A binder at this site on 5-hydroxyisourate hydrolase faces mixed chemistry: it has to cover leucine side chains on the target's strands while accommodating the histidines, asparagines and charged residues of the nearby loops. The binder here is an antibody Fv. All structures and effects come from computer prediction, and nothing is measured in a lab.

Target sequence: MKNNPITTHVLDTSLGKPASGITIELLVQQDNKWRLLSSAVTNEDGRITDWQDNTWYQEKVDEQLFGTYKIVFLLEPYWQQQNLTAFYPSVDINFKLEDTRHHHIPLLLSPYGYSTYRGS

Starting Fv: VH: QVELVQSGAEVKKPGESLKISCKGSGYTSPMTEYGWVRQAPGKGLEWMGEIIELILWPEYSPSFQGQVTISADKSISTAYLQWSSLKASDTAMYYCARTSDGIGALDYWGQGTLVTVSS VL: DIALTQPASVSGSPGQSITISCTGTSSDFGSDSYISWYQQHPGKAPKLMIYEETYRPSGVSNRFSGSKSGNTASLTISGLQAEDEADYYCSSTNISKSYTVFGGGTKLTVL

The two are predicted to dock like this:
Amino acid sequence: MKNNPITTHVLDTSLGKPASGITIELLVQQDNKWRLLSSAVTNEDGRITDWQDNTWYQEKVDEQLFGTYKIVFLLEPYWQQQNLTAFYPSVDINFKLEDTRHHHIPLLLSPYGYSTYRGS
Amino acid sequence: QVELVQSGAEVKKPGESLKISCKGSGYTSPMTEYGWVRQAPGKGLEWMGEIIELILWPEYSPSFQGQVTISADKSISTAYLQWSSLKASDTAMYYCARTSDGIGALDYWGQGTLVTVSS
Amino acid sequence: DIALTQPASVSGSPGQSITISCTGTSSDFGSDSYISWYQQHPGKAPKLMIYEETYRPSGVSNRFSGSKSGNTASLTISGLQAEDEADYYCSSTNISKSYTVFGGGTKLTVL
Repeated sequence: MKNNPITTHVLDTSLGKPASGITIELLVQQDNKWRLLSSAVTNEDGRITDWQDNTWYQEKVDEQLFGTYKIVFLLEPYWQQQNLTAFYPSVDINFKLEDTRHHHIPLLLSPYGYSTYRGS
Repeated sequence: QVELVQSGAEVKKPGESLKISCKGSGYTSPMTEYGWVRQAPGKGLEWMGEIIELILWPEYSPSFQGQVTISADKSISTAYLQWSSLKASDTAMYYCARTSDGIGALDYWGQGTLVTVSS
Repeated sequence: DIALTQPASVSGSPGQSITISCTGTSSDFGSDSYISWYQQHPGKAPKLMIYEETYRPSGVSNRFSGSKSGNTASLTISGLQAEDEADYYCSSTNISKSYTVFGGGTKLTVL
């Protein structure tokens, strides 16, 4: 079994805890259009175990995965569950996958700010 | 340059409390994680747990849950490992190590803190 | 903690290649788990030699290589040298649950 090449970790920096139950969508750019590859939901540690459909990477050699990707964090249900007013209904992060290394894209989240970086 | 500097060796008696420290420097990652690893004399490495410094969120190995407390003070970049009541079986070398978020490796290690618990 | 299975000891002569195995369960080798290798000389802290099954940190000799097949990871040391005599540990980290286990360790003797 191949390792998941694209992972994330969502931390709620305002509440000081991992952000659980966030729906995440992964898209790849083809012909200047975005195509949905799969989705996942953050677990109690704010991480994903794997994409719901992992065939997009399990059935390809690593170099066939190179391209431009978008990871979309659907935040509105999370804010509603916390009874919070927040600025971001979602966050979209574009990144390039240009080597065979693991690509970890965490989200440090608060109601009125976020940050991200390449964690790997 | 990443550096982890641990507090000095300790000689304790059973029943005493102890808090040892690990001060980190040179980090460029916003999600620094400190891990703690035990090595009993002549034995192998045992992962005890870790803490996410940014949100002070500890995780424990099942074998050590309830046996120790992992904490941190992010204002001084320091992680702690603490016992409320030491046992002779706690005699070991204790390493702190950096956990690289997302790759699951302990890439930087402190020099170790030797804890000796005897009557 | 239940450890990954490693041989207790291995030995080799200078210039030879040796391989240390590390075997675990399917969950230790799942798509959310990463295998690492550590070298530990007596009285010293462990040093990361291989991460993500095959990658070397900066400053680690290319004589050290890692691989994975099924539920077994392997550390191979080519061109064996006296300073390679040490204890070697594999580990599996489940990055979705923030949980690490170590193997029992392998003592490498250079004859």

Residues are numbered sequentially along each chain, not by an antibody scheme. Each variant is built on and compared with the current lead, initially the starting Fv.

## Variant 1: heavy-chain I55F

Heavy-chain I55, in CDR-H2, rests against target L11, G16 and K17. With phenylalanine in its place, predicted binding is reduced. The ring keeps target L11 and G16 but loses K17, and neighbouring heavy-chain L54 comes away from target L108. The extra bulk probably disturbs how the loop sits.

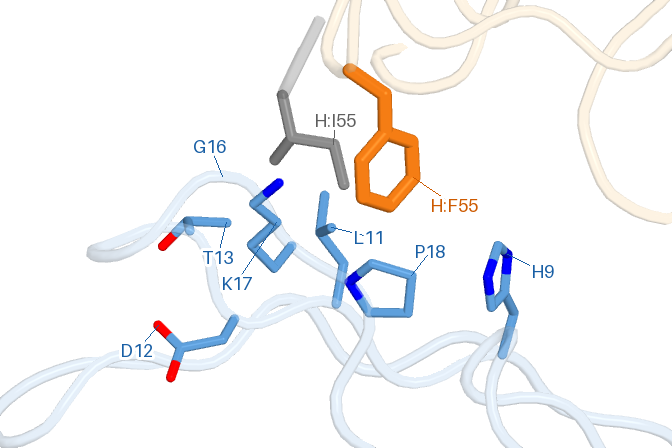
Heavy-chain I55F near target L11, G16 and K17, with the old side chain gray, the new one orange and target residues blue. Dashes in these pictures mark polar contacts in a single prediction; the discussion ignores those that don't recur across predictions.

## Variant 2: heavy-chain I55L

This edit swaps the same isoleucine, lying against target L11, G16 and K17, for its isomer. Predicted binding is reduced. Leucine touches the same residues, so the contacts do not explain the loss. Where the side chain branches may matter.

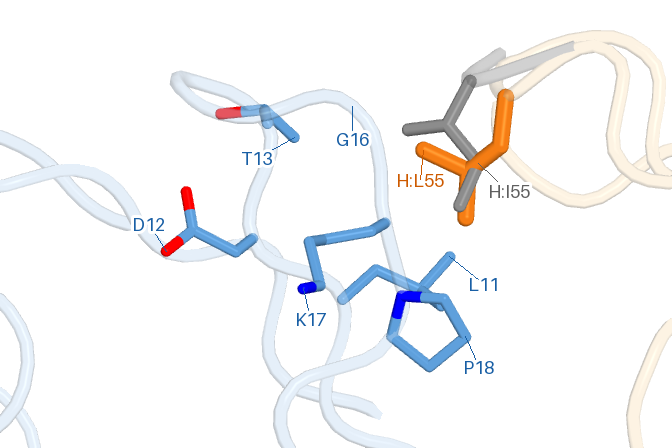
Heavy-chain I55L beside target L11, G16, K17 and P18.

## Variant 3: heavy-chain I55R

A long, positive side chain replaces the isoleucine at target L11, G16 and K17. Predicted binding is greatly reduced. Arginine packs only against target L11 and brings its charge near target R47. In CDR-H3, heavy-chain D101 loses its salt bridge to R47 and its hydrogen bonds to target H9 and H104, suggesting that the added charge upsets this polar network.

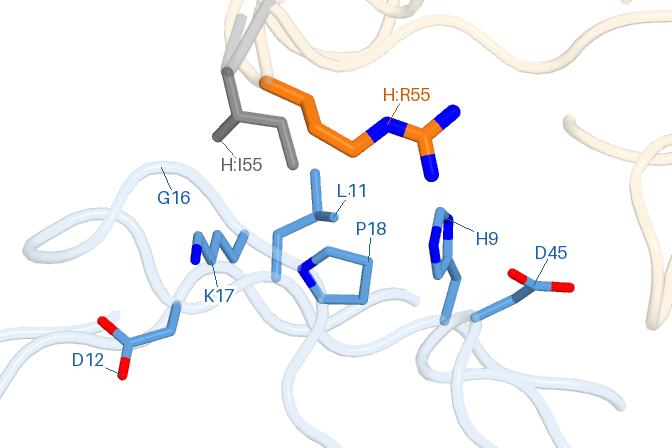
Heavy-chain I55R with target H9, L11, K17 and D45.

## Variant 4: heavy-chain M31L

In CDR-H1, heavy-chain M31 contacts target H9, L11, L108 and Y117. Leucine leaves predicted binding essentially unchanged, and the edit is not kept. It touches only target L11 and Y117, so methionine's wider reach seems dispensable.

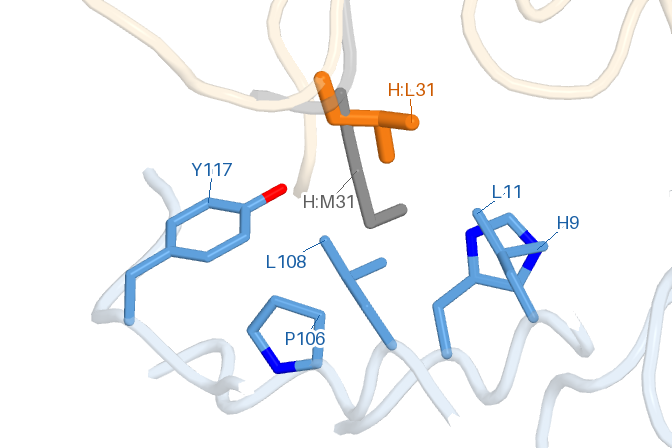
Heavy-chain M31L among target H9, L11, L108 and Y117.

## Variant 5: light-chain E53D/S96F/S98H

Light-chain E53, in CDR-L2, hydrogen-bonds to target N3. In CDR-L3, light-chain S96 touches target T49 and bonds through its backbone to target N43, while light-chain S98 hydrogen-bonds to target R47. Together the edits reduce predicted binding.

The shorter aspartate only grazes N3, the phenylalanine lies against N43 and T49 without the backbone bond, and the histidine still bonds to R47. Heavy-chain M31 and D101 also lose contacts with target H9. Lost hydrogen bonds may be the cost, but no single edit can be blamed.

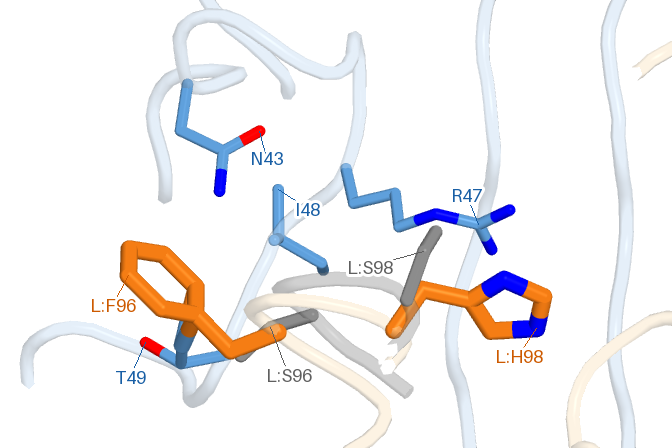
Light-chain S96F/S98H beside target N43, R47, I48 and T49.

## Variant 6: heavy-chain M31V

Valine replaces the methionine that spans target H9, L11, L108 and Y117. Predicted binding is improved, and this variant becomes the current lead. Valine gives up target H9 but, unlike leucine, holds L108 along with L11 and Y117. Heavy-chain I55 also reaches target P18. A compact, β-branched side chain may let the loops settle better on this patch.

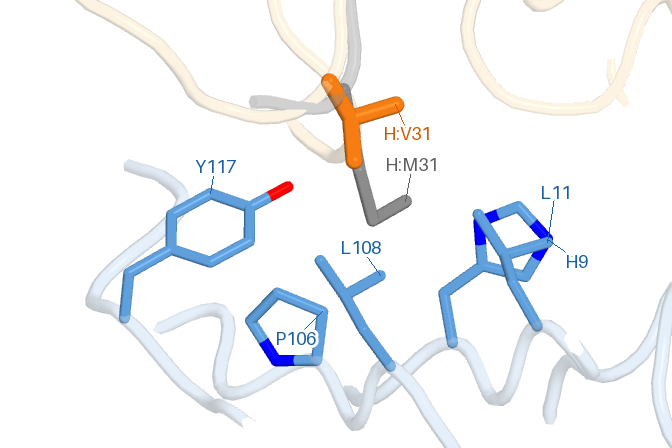
Heavy-chain M31V among target H9, L11, L108 and Y117.

## Variant 7: heavy-chain I55V

Heavy-chain I55 now touches target L11, G16, K17 and P18. Shortening it by one carbon reduces predicted binding. Valine retains target L11 and G16 but misses K17 and P18, so β-branching alone appears insufficient without isoleucine's length.

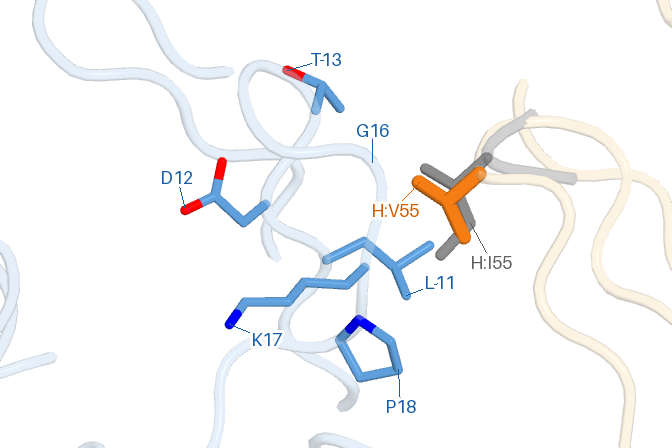
Heavy-chain I55V next to target L11, G16, K17 and P18.

## Variant 8: heavy-chain D101I

Heavy-chain D101 hydrogen-bonds to target H9 and H104 and forms a salt bridge with target R47. With isoleucine here, predicted binding is sharply reduced. The Fv cannot be placed reliably, so its new contacts are unknown. The likely cause is that a hydrocarbon side chain can supply none of the carboxylate's polar bonds.

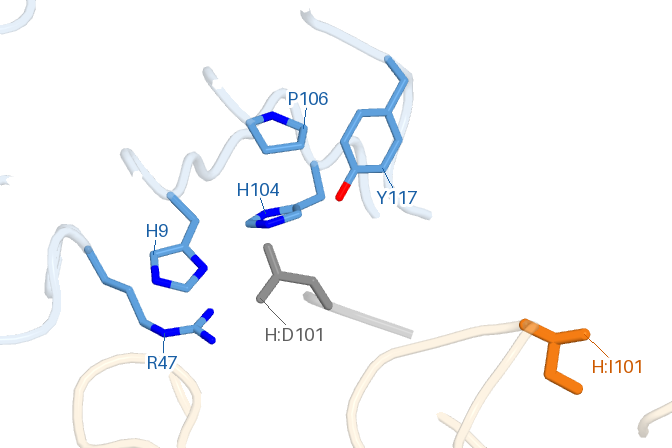
Heavy-chain D101I, laid onto the current lead's pose, near target H9, R47 and H104.

## Variant 9: heavy-chain E33K/G102D, light-chain E53D

Heavy-chain E33, in CDR-H1, forms a salt bridge with target R47. The backbone of heavy-chain G102, in CDR-H3, hydrogen-bonds to target H102, and light-chain E53 bonds to target N3. The combination improves predicted binding, and all three edits are carried forward.

Heavy-chain D102 now lies against target H104, while light-chain D53 scarcely reaches N3. Heavy-chain K33 puts a positive charge near R47, normally a penalty, although R47 gains a backbone hydrogen bond from heavy-chain D101 and contact with light-chain I95. Several hydrogen bonds disappear elsewhere. The contacts do not clearly explain the gain or show which edit provides it.

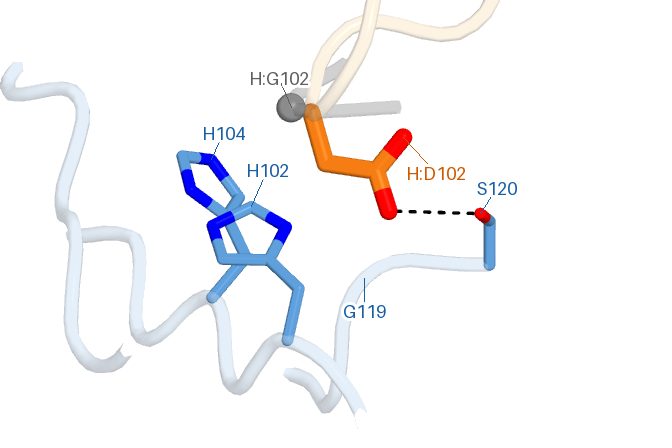
Heavy-chain G102D with target H102, H104, G119 and S120.

## Variant 10: light-chain Y34R

Light-chain Y34, in CDR-L1, sits against target N3 and H102 and hydrogen-bonds to the latter. Predicted binding is improved with arginine, which joins the current lead. It stays against N3 and bonds to the backbone of target N4.

Elsewhere, heavy-chain D102 gains contact with target G119 and a bond to the backbone of target S120, and light-chain D32 bonds to the backbone of target D50. Some other backbone bonds are lost. The benefit may come from the surrounding loops resettling as well as from arginine itself.

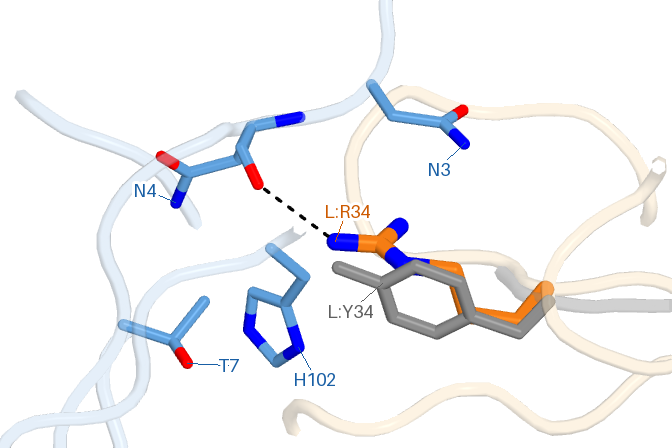
Light-chain Y34R near target N3, N4, T7 and H102.

## Variant 11: heavy-chain V31F, light-chain S31D/S96L

Heavy-chain V31 fits against target L11, L108 and Y117. Light-chain S31, in CDR-L1, touches target M1, pairs backbones with target N4 and hydrogen-bonds to target D50. Light-chain S96 contacts target N43 and T49. Predicted binding is greatly reduced, and no dependable model of the complex emerges. Phenylalanine could crowd the leucine patch and aspartate could repel D50, but the three effects cannot be separated.

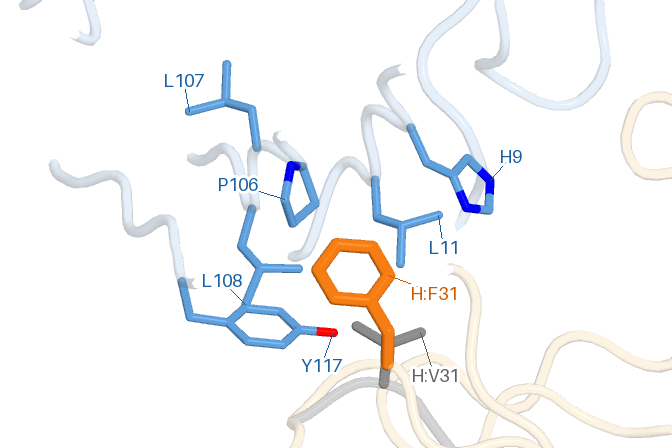
Heavy-chain V31F among target H9, L11, L108 and Y117.

## Variant 12: heavy-chain I55Q, light-chain Y55W/I95L

In the current lead, heavy-chain I55 contacts target G16, K17 and P18. Light-chain Y55, in CDR-L2, leans on target R101, and the backbone of light-chain I95, in CDR-L3, bonds to target R47. These edits leave predicted binding reduced.

Both light-chain replacements preserve those contacts, and the leucine adds target H102. The glutamine touches target L11 and P18, while heavy-chain V31 and I52 leave L11 and heavy-chain L54 leaves target L108. Looser hydrophobic packing is a plausible cause, though it cannot be pinned on one edit.

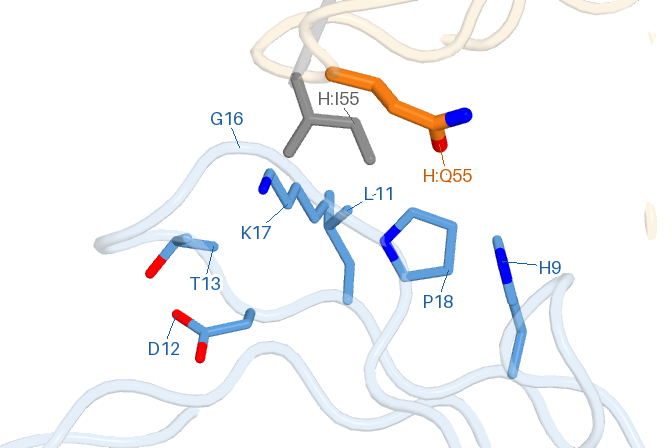
Heavy-chain I55Q beside target L11, G16, K17 and P18.

## Variant 13: heavy-chain K33R/W57F, light-chain D32I

Heavy-chain K33 is close to target R47, and heavy-chain W57, in CDR-H2, covers target K17 and P18. Light-chain D32, in CDR-L1, bonds to the backbone of target D50 despite their like charges. With the three edits in place, predicted binding is reduced.

The arginine remains near R47, the smaller ring loses K17, and the isoleucine touches target T49 and D50 without the hydrogen bond. Either loss might contribute, as might lost packing between CDR-H3 and target H9.

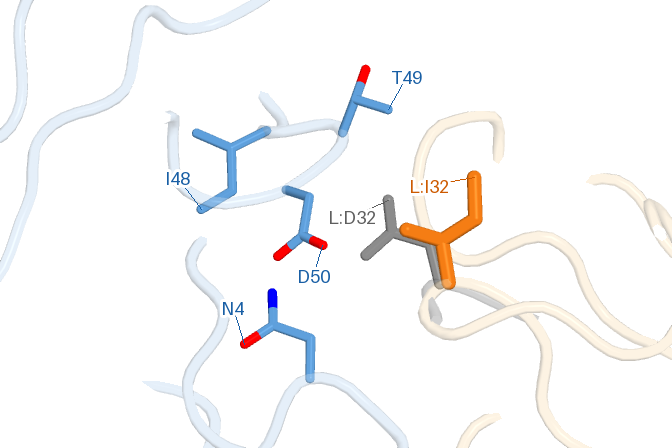
Light-chain D32I with target N4, I48, T49 and D50.

## Variant 14: heavy-chain I55F/E59Y, light-chain S31K

Heavy-chain I55 lies along target G16, K17 and P18, and heavy-chain E59, also in CDR-H2, sits near the like charge of target D45. Light-chain S31 contacts target M1, N4 and D50. Predicted binding is reduced by a large margin.

Locally the new contacts look attractive: phenylalanine adds target L11, tyrosine rests on D45, and lysine forms a salt bridge with D50. However, heavy-chain I52 and L54 lose target L11 and L108 respectively, and light-chain D32 loses its bond to D50. The larger side chains may displace their neighbours, as I55F alone appears to do in variant 1.

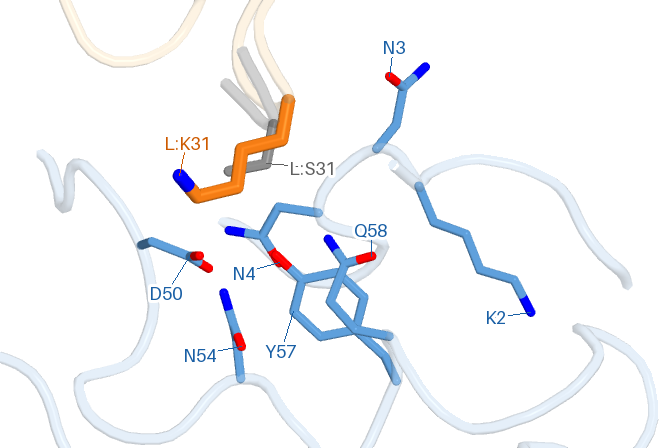
Light-chain S31K near target N3, N4 and D50.

## The best design

Variant 10 is the best overall, carrying heavy-chain M31V/E33K/G102D and light-chain Y34R/E53D. Its predicted binding is greatly improved over the starting Fv, and its interface is modelled with confidence.

Final Fv: VH: QVELVQSGAEVKKPGESLKISCKGSGYTSPVTKYGWVRQAPGKGLEWMGEIIELILWPEYSPSFQGQVTISADKSISTAYLQWSSLKASDTAMYYCARTSDDIGALDYWGQGTLVTVSS VL: DIALTQPASVSGSPGQSITISCTGTSSDFGSDSRISWYQQHPGKAPKLMIYEDTYRPSGVSNRFSGSKSGNTASLTISGLQAEDEADYYCSSTNISKSYTVFGGGTKLTVL

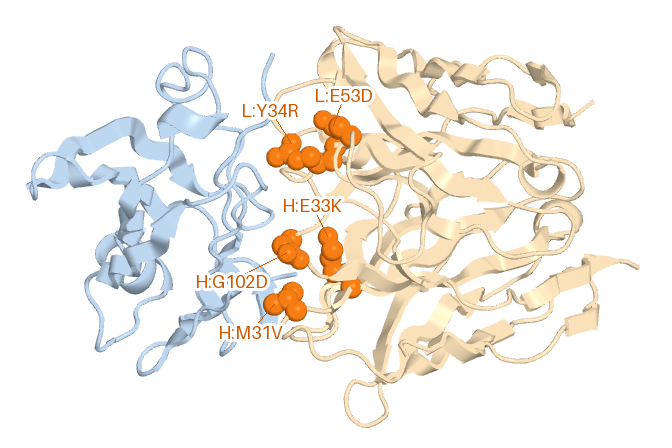
The whole final complex, with the target pale blue, the binder pale orange and side chains that differ from the start as orange spheres.

## What this target wants

On the hydrophobic part of the site, the predictions favor precise fit. Valine is the best residue tried at heavy-chain 31, against target L11, L108 and Y117. At heavy-chain 55, along target G16, K17 and P18, isoleucine outperforms even leucine and valine. Heavy-chain P30, I52, L54 and W57 complete this surface.

On the polar part, they favor aspartate at heavy-chain 101, facing target H9 and R47, and arginine over tyrosine at light-chain 34, by target N3 and N4. Heavy-chain K33 and D102 and light-chain D53 are supported only as a set. Small hydrogen-bonding residues at light-chain 31, 32, 96 and 98 seem worth keeping, although they are changed only in combinations.

The predictions argue against a hydrophobic residue at heavy-chain 101, a positive charge or aromatic ring at heavy-chain 55, and added bulk that gains local contacts while pulling neighbours off target L11 and L108.